Client: What surface does this minibinder cover on its target, a methyltransferase domain-containing protein from Actinomycetes?

The target sequence is: MARTDRDRWDAKHRALGTGTSAPPDALRGHLDLLPSSGRALDVACGRGSVAVWLAGRGLDVVAVDVSPAALAAGAELVTREQPPGRVRWVEADLDAGFPAEDDRYDLVVCQRFRDPALYPAMAAALAPGGLLVVTVLSEVGDTGGAFRAAPGELTAAFACLEVLAHREGDGEAHLVARAPA

The starting binder is: MRITVVVKDIEEMREIFDKVPLSPAGREIVKEILENGGTFEVKEDELDQLFYYLLRFYRKLEEYRKR

The two are predicted to dock like this:
Amino acid sequence: MARTDRDRWDAKHRALGTGTSAPPDALRGHLDLLPSSGRALDVACGRGSVAVWLAGRGLDVVAVDVSPAALAAGAELVTREQPPGRVRWVEADLDAGFPAEDDRYDLVVCQRFRDPALYPAMAAALAPGGLLVVTVLSEVGDTGGAFRAAPGELTAAFACLEVLAHREGDGEAHLVARAPA
Amino acid sequence: MRITVVVKDIEEMREIFDKVPLSPAGREIVKEILENGGTFEVKEDELDQLFYYLLRFYRKLEEYRKR
């Protein structure tokens, strides 16, 4: 029974197909901050829409997700879009630890996935001068829910970084922040 | 829109709940499912996050079964 439920959830990703690549929501209006080259980490990458978009911008991306079906969809999207950068797809359970703890990234992205336990590891994964880009669901403008960030949650969690852009509203919170040089 | 997700076979979930490592958020979700007899209410835009946490939990259940 538990195995059947897991198979149904993985099949959801297969049934949705590959979609298209798209930038992370928090970079809207801030694309000039994106590095033109370097290494990126996409945390909980899902079907790879952001990871493939980043590779389209010439970045070398490590994309991490727990779902092998989602990673397979991302690989198909790479084949279709033929980005100049590269994506390495990593199947990992982030409860067991952050899989690239020794690596440092010029960009760390977490798009529409909230797990506050990961915030310290995400900040620690940044190379000097690296950029953090986070979008999560929020209580601001849409209260009551199981996975929504409290008002001010992102700026409090990433106070060790220089906040370059932040907004909360319409049920979302966005943060763009930079690690010290 | 709110959606009720039903997990049908919660006895294994209950058995291993305290025996596997879970993040605090993952632990609260499983605890609520168990307390409600196998159900969890979410907003529609939260479904992907719920399924992500449930998939992480079921991977731990599979590892537990191998013991």
């Amino acid at each position: 029974m538990a195995r059947t439920d897991r198979d149904r959830w993985d099949a959801k990703h297969r049934a949705l197909g590959t979609g298209t690549s798209a930038p992370p929501d928090a970079l809207r209006g801030h694309l000039d901050l994106l590095p033109s080259s370097g290494r990126a980490l996409d945390v909980a990458c899902g079907r790879g829409s952001v990871a493939v978009w980043l590779a389209g911008r010439g970045l070398d991306v490590v994309a991490v997700d727990v779902s092998p079906a989602a990673l397979a969809a991302g690989a198909e999207l790479v084949t279709r879009e033929q980005p100049p950068g590269r994506v390495r797809w990593v199947e990992a359970d982030l409860d067991a630890g952050f899989p690239a703890e020794d690596d440092r990234y010029d960009l760390v992205v977490c798009q529409r996935f909230r797990d506050p336990a990961l915030y310290p590891a995400m900040a620690a994964a940044l190379a000097p001068g690296g950029l953090l880009v986070v979008t999560v669901l929020s209580e601001v403008g849409d209260t009551g829910g199981a996975f929504r960030a409290a008002p001010g949650e992102l700026t409090a969690a990433f106070a060790c970084l220089e906040v370059l852009a932040h907004r909360e509203g319409d049920g979302e919170a966005h943060l763009v922040a930079r690690a010290p040089a | 829109m709110r959606i009720t997700v039903v997990v049908k076979d919660i006895e294994e979930m209950r058995e291993i709940f305290d025996k596997v490592p879970l993040s605090p958020a993952g632990r609260e979700i499983v605890k609520e499912i168990l307390e409600n007899g196998g159900t969890f209410e979410v907003k529609e835009d939260e479904l992907d996050q719920l399924f992500y946490y449930l998939l992480r939990f079921y991977r731990k259940l599979e590892e537990y079964r191998k013991r």

Consultant: It covers a loop-rich surface with exposed hydrophobic residues (target Trp9, Val66, Phe113 and Phe147) among charged ones (including Asp93, Asp95, Asp142 and Arg148). The binder's third helix supplies most contacts. All structures and binding outcomes here are computed, not measured.

Client: Each step is compared with the incumbent, the best design so far. How does the replacement Lys8Ile fare?

Consultant: Predicted binding is essentially unchanged. This loop lysine only grazes target Asp5, and isoleucine likewise just brushes the target's N-terminal residues, burying little of its hydrophobic surface. The starting design stays.

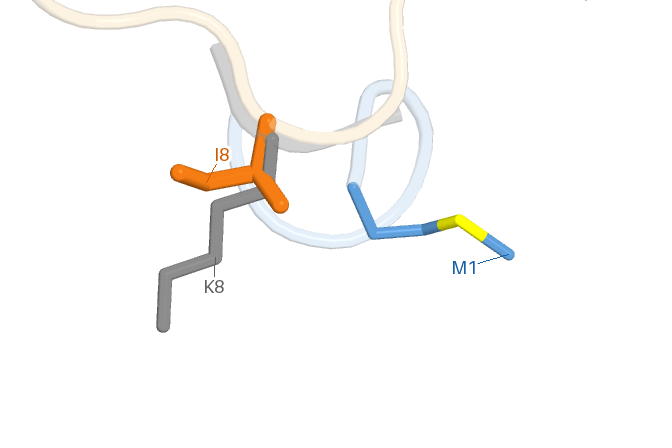
Lys8Ile near target Met1, with the old side chain gray, the new one orange and the target blue. Here and below, any dashes link polar atoms that lie close in one sampled model; the text goes by what most predictions agree on, which may be fewer bonds.

Client: What about Lys43Met, Asp45Gln and Glu46Lys?

Consultant: Predicted affinity is far lower, so they are dropped. Binder Lys43, on strand 2, pairs with target Asp142, while Asp45 and Glu46 on helix 3 pair with target Arg148. The variant cannot be placed reliably, but it removes all three original charges and may set a lysine against that arginine.

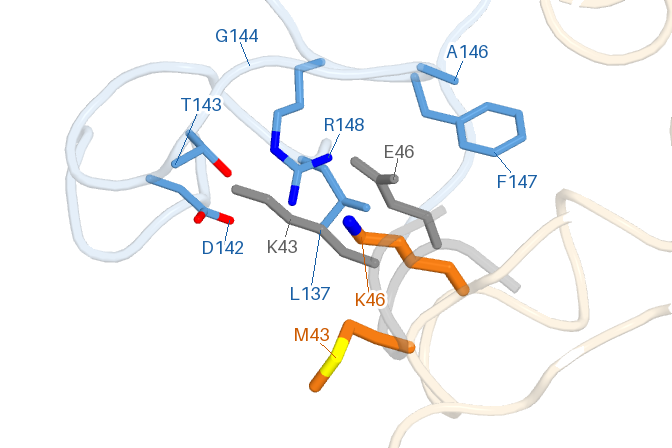
Glu46Lys and Lys43Met, with target Asp142, Phe147 and Arg148.

Client: And Lys43Tyr, Glu46Leu and Glu62Asp?

Consultant: This variant scores below the incumbent, and its position on the target is uncertain. Tyrosine and leucine cannot keep the salt bridges to target Asp142 and Arg148, and the shorter aspartate may struggle to reach Glu62's partner, target Arg6. Any of these could contribute.

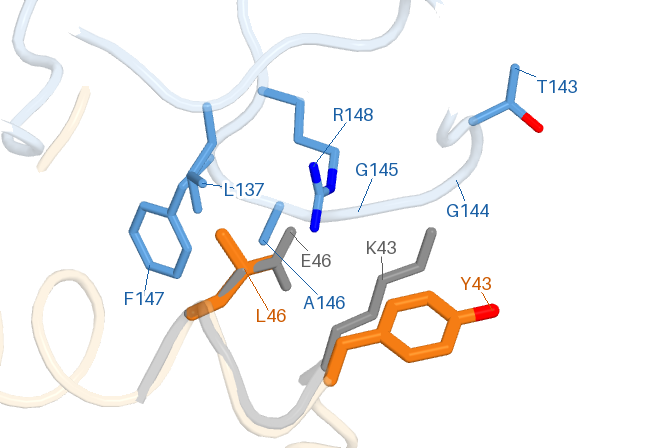
Glu46Leu and Lys43Tyr laid onto the earlier pose, near target Thr143, Phe147 and Arg148.

Client: How do Gln49Met, Phe51Val and Tyr53Asp do, all in helix 3?

Consultant: They are expected to reduce affinity. Binder Gln49 and Tyr53 both rest against target Phe113 and Phe147 and hydrogen-bond to the Arg114 backbone, while binder Phe51 meets target Trp9 and Lys12. No dependable pose emerges, so I can only infer that losing two rings and an amide spoils this fit.

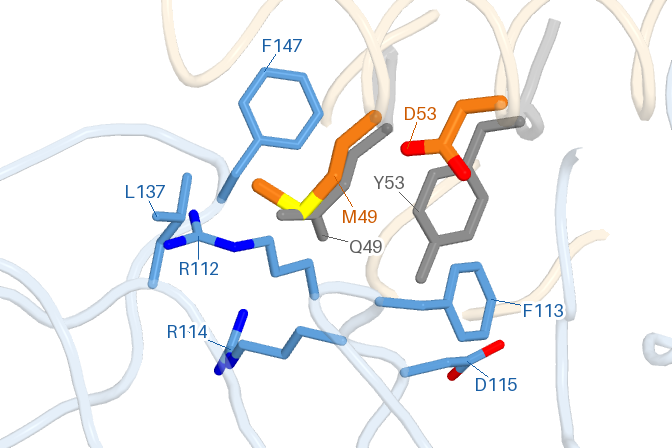
Gln49Met and Tyr53Asp beside target Phe113, Arg114 and Phe147.

Client: What happens with Leu22Phe, Leu50Ala and Arg65Lys?

Consultant: They are predicted to be tolerated, without displacing the incumbent. Alanine still touches target Phe147, as leucine does, so bulk at binder position 50 seems dispensable. Loop position 22 skims target Asp95 either way. Arg65 sits near the like-charged target Arg3, whereas the lysine finds no lasting partner.

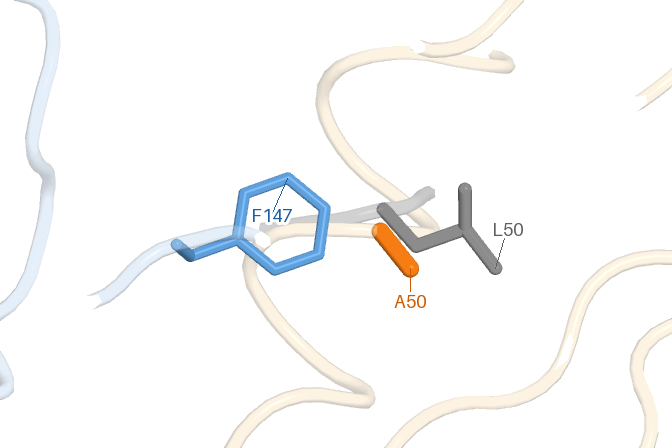
Leu50Ala next to target Phe147.

Client: And Gln49Phe alone?

Consultant: Predicted binding is reduced, and the binder has no well-defined placement. Phenylalanine might seem suited to target Phe113 and Phe147, but it cannot make glutamine's hydrogen bond to the target Arg114 backbone. The site probably prefers a slimmer side chain with a polar tip.

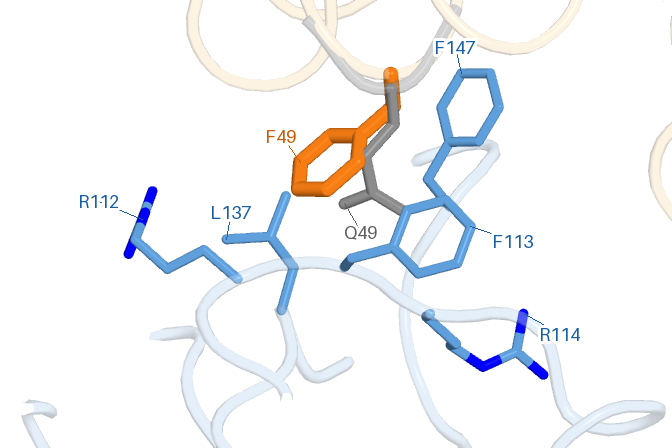
Gln49Phe among target Phe113, Arg114, Leu137 and Phe147.

Client: What does Ala25Leu do in helix 2?

Consultant: It is expected to enhance affinity, and this design becomes the incumbent. Alanine makes no consistent contact, whereas leucine lightly touches target Arg114, Pro116, Ala146 and Phe147. The longer hydrophobic side chain plausibly fills space at the edge of the aromatic patch.

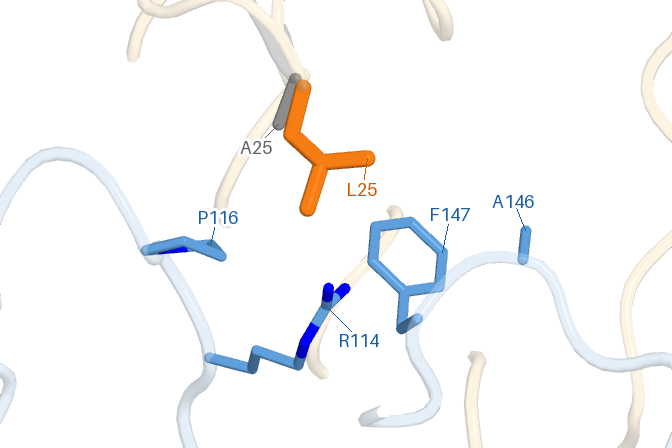
Ala25Leu with target Arg114, Pro116, Ala146 and Phe147.

Client: From there, what about Leu25Thr, Asp48Leu and Arg59Val?

Consultant: That step is predicted to be severely damaging. Threonine no longer reaches target Phe147. Valine gives up arginine's salt bridge to target Glu91 and most of its packing against target Val66, and binder Lys60 loses its bridge to target Asp95. Position 48 has no regular contact either way, so the other two replacements are likelier causes.

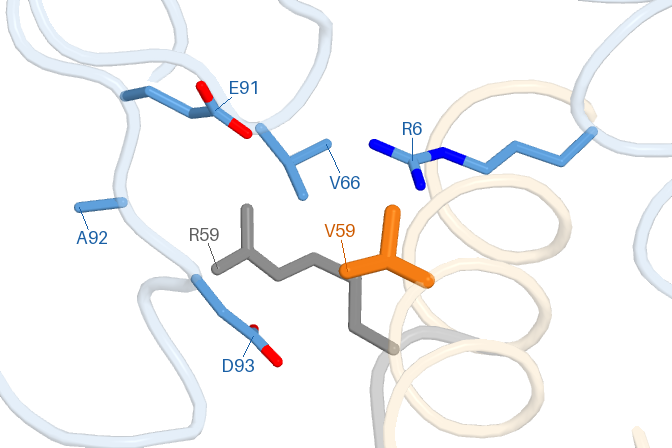
Arg59Val near target Val66, Glu91 and Asp93.

Client: How about Asp45His, Tyr58Asp and Glu62Ser?

Consultant: Predicted affinity is lower. Histidine trades a salt bridge with target Arg148 for hydrogen bonds to it and Asp142. Serine loses the bridge to target Arg6. Binder Asp58 picks that up, but sacrifices tyrosine's ring against the target's N-terminus and approaches the like-charged target Asp7. The new contacts apparently fail to compensate.

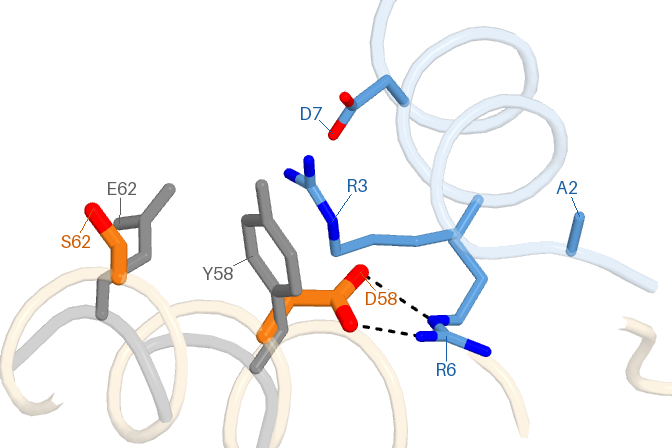
Tyr58Asp and Glu62Ser beside target Ala2, Arg3, Arg6 and Asp7.

Client: And Asp48Ser, Tyr52Gln and Leu55Val?

Consultant: The variant scores about level with the incumbent, which stays. Binder Tyr52 lies against target Ala44, Asp65, Val66 and Phe113; glutamine keeps Phe113 and hydrogen-bonds to Asp65, perhaps offsetting the lost packing. Valine retains target Val66 but not Arg6, and position 48 remains unengaged.

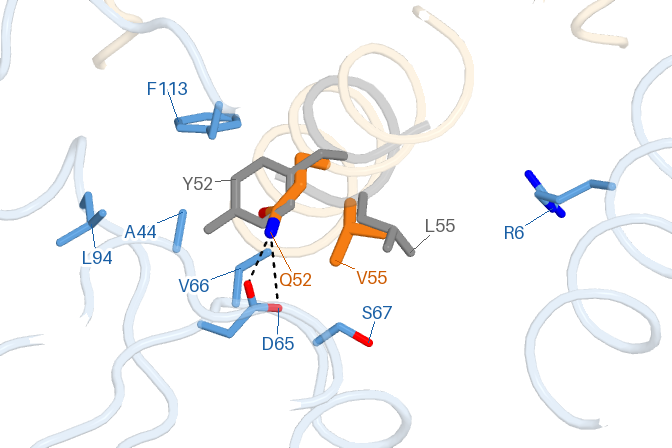
Tyr52Gln and Leu55Val with target Arg6, Asp65, Val66 and Phe113.

Client: What comes of Lys8Arg, Leu25Phe and Asp48Met?

Consultant: Predicted binding is about the same, so none is kept. Phenylalanine sits more firmly on target Phe147 than leucine does, while the new arginine and methionine find no stable partners. Salt bridges to target Asp93 and Arg6 disappear elsewhere, which may cancel any benefit.

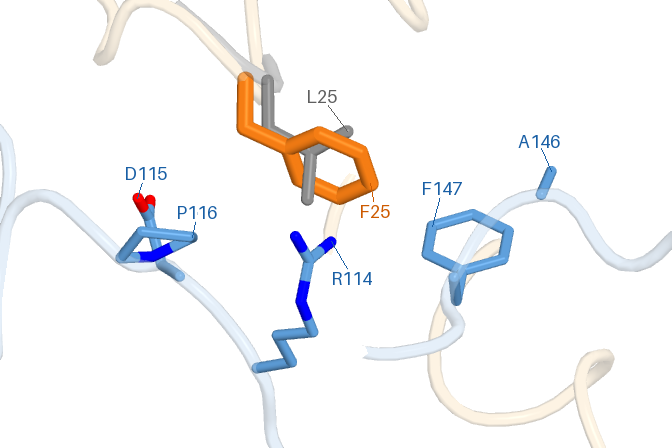
Leu25Phe near target Arg114, Pro116 and Phe147.

Client: What about Pro21Lys, Leu55Glu and Arg59Tyr?

Consultant: Predicted binding is improved, and all three enter the incumbent. Tyrosine forfeits arginine's salt bridge to target Glu91 but spreads across target Val66, Glu91 and Asp93. Loop residue 21 still only brushes target Asp95. Glutamate loses leucine's packing on target Arg6 and Val66 and nears the like-charged Asp65, which hardly explains a gain. The ring may help, as may new hydrogen bonds from binder Ser23 to target Asp115 and binder Gln49 to the target Arg112 backbone, but no replacement is isolated.

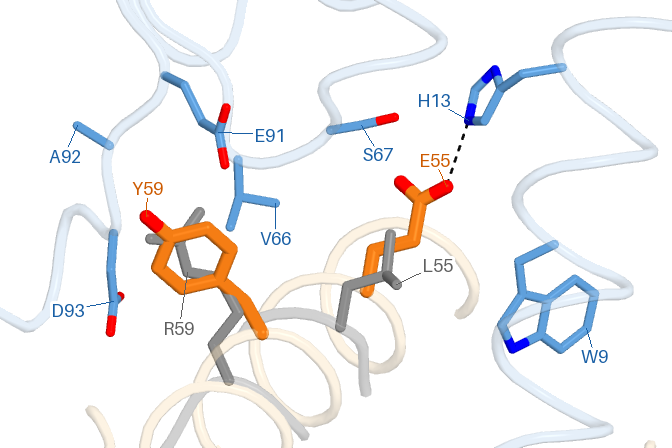
Leu55Glu and Arg59Tyr with target Trp9, His13, Val66, Glu91 and Asp93.

Client: And Asp9Glu, Phe40Tyr and Tyr52Lys?

Consultant: Together they are predicted to be advantageous, giving a new incumbent. Lysine keeps tyrosine's contact with target Phe113 but not Asp65. Its charge might suit that acidic neighborhood, though it forms no salt bridge. On strand 2, Tyr40 holds target Phe147 but releases Ala146, and loop residue 9 loses its faint contacts. Elsewhere, binder Asp48 gains a bridge to target Lys12. The contacts leave the cause unclear.

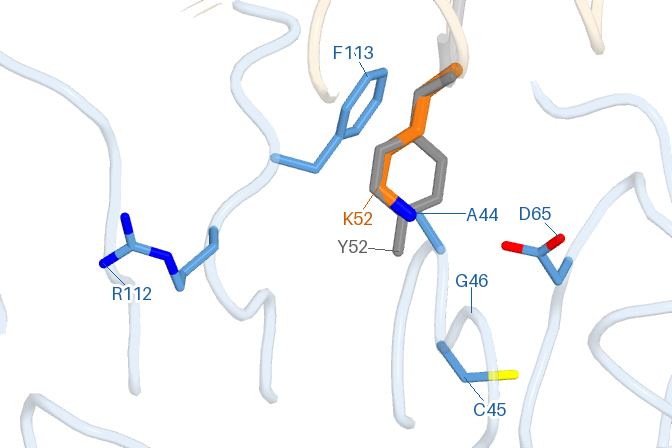
Tyr52Lys among target Ala44, Asp65, Arg112 and Phe113.

Client: Does the charge reversal Lys8Glu matter?

Consultant: Predicted affinity hardly moves, and the incumbent stands. Glancing contacts with target Ala2 and Asp5 give way to one with Met1. Binder Phe51 and Tyr58 also lose their hold on target Lys12 and Asp5, respectively, suggesting that this edge is forgiving.

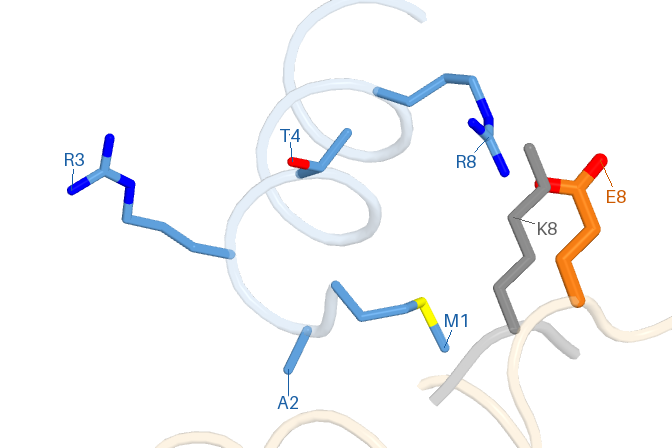
Lys8Glu near target Met1, Ala2 and Arg3.

Client: How do Lys8Gln, Asp45Tyr and Gln49Thr fare?

Consultant: They score far below the incumbent, and the binder shifts. The shorter threonine keeps the hydrogen bond to the target Arg112 backbone, but loses the one to Arg114 and the packing on Phe113. Tyrosine swaps the salt bridge with target Arg148 for hydrogen bonds and contact with target Leu137. Since binder position 8 tolerates other replacements, I suspect 45, 49 or both.

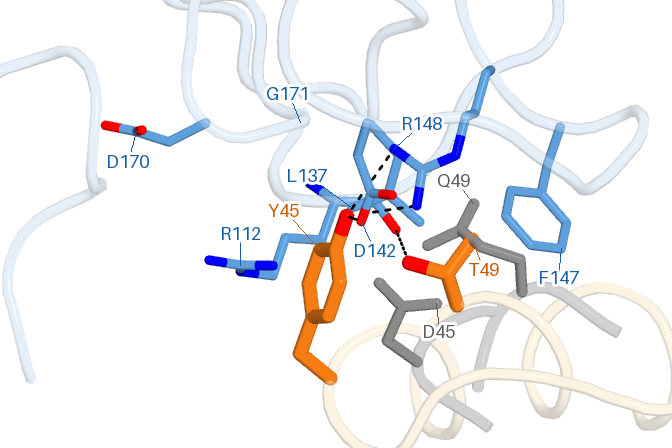
Gln49Thr and Asp45Tyr with target Arg112, Leu137, Asp142, Phe147 and Arg148.

Client: And Pro24Glu, Gln49Asp and Glu55Lys?

Consultant: Predicted binding is sharply reduced. Aspartate keeps target Phe113, Phe147 and the Arg114 backbone, but loses Leu137 and the Arg112 hydrogen bond, perhaps because it is shorter and lacks the amide. Lysine stays on target Trp9 but drops the hydrogen bond that the incumbent's Glu55 makes to target His13. In helix 2, Glu24 loses proline's light touch on target Ala117. Their effects cannot be separated.

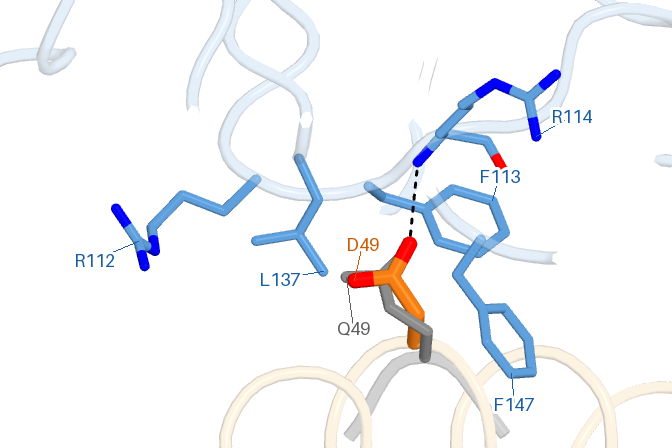
Gln49Asp beside target Arg112, Phe113, Arg114, Leu137 and Phe147.

Client: Which design is best overall?

Consultant: The one carrying Asp9Glu, Pro21Lys, Ala25Leu, Phe40Tyr, Tyr52Lys, Leu55Glu and Arg59Tyr. Its predicted affinity is far higher than the starting design's, and its interface is modelled with confidence.

Its sequence is: MRITVVVKEIEEMREIFDKVKLSPLGREIVKEILENGGTYEVKEDELDQLFKYLERFYYKLEEYRKR

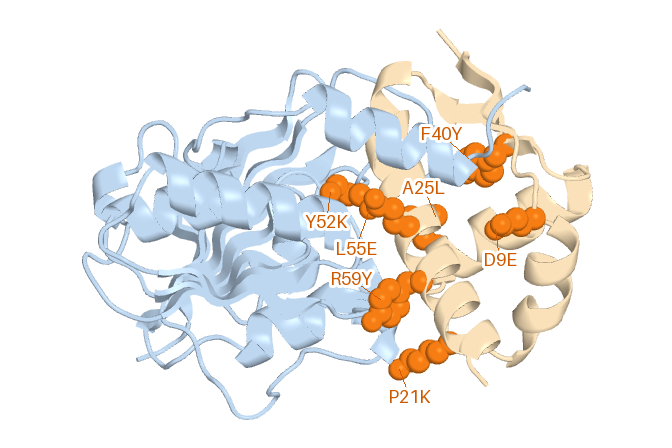
The final complex, with the target pale blue, the binder pale orange and side chains that differ from the start as orange spheres.

Client: So what does this target want from a binder?

Consultant: The predictions favor hydrophobic cover over target Phe147 and Phe113, with leucine or phenylalanine at binder position 25, alongside Ile29 and the rings at 40 and 53. They favor glutamine at 49, which packs there while hydrogen-bonding to the target backbone. Every variant replacing it scores lower, although only phenylalanine is tried alone.

Around that center, they favor complementary charges: binder Lys43 for target Asp142, binder Asp45 and Glu46 for target Arg148, and binder Arg56 and Lys60 for the acidic patch around target Asp95. Binder Lys52 and Tyr59 belong to favorable combinations, while positions 8, 22 and 50 appear permissive. The changes to avoid are replacing Gln49 and, on evidence from combined replacements only, stripping the charges from 43, 45 and 46 or shrinking 25 and 59 together.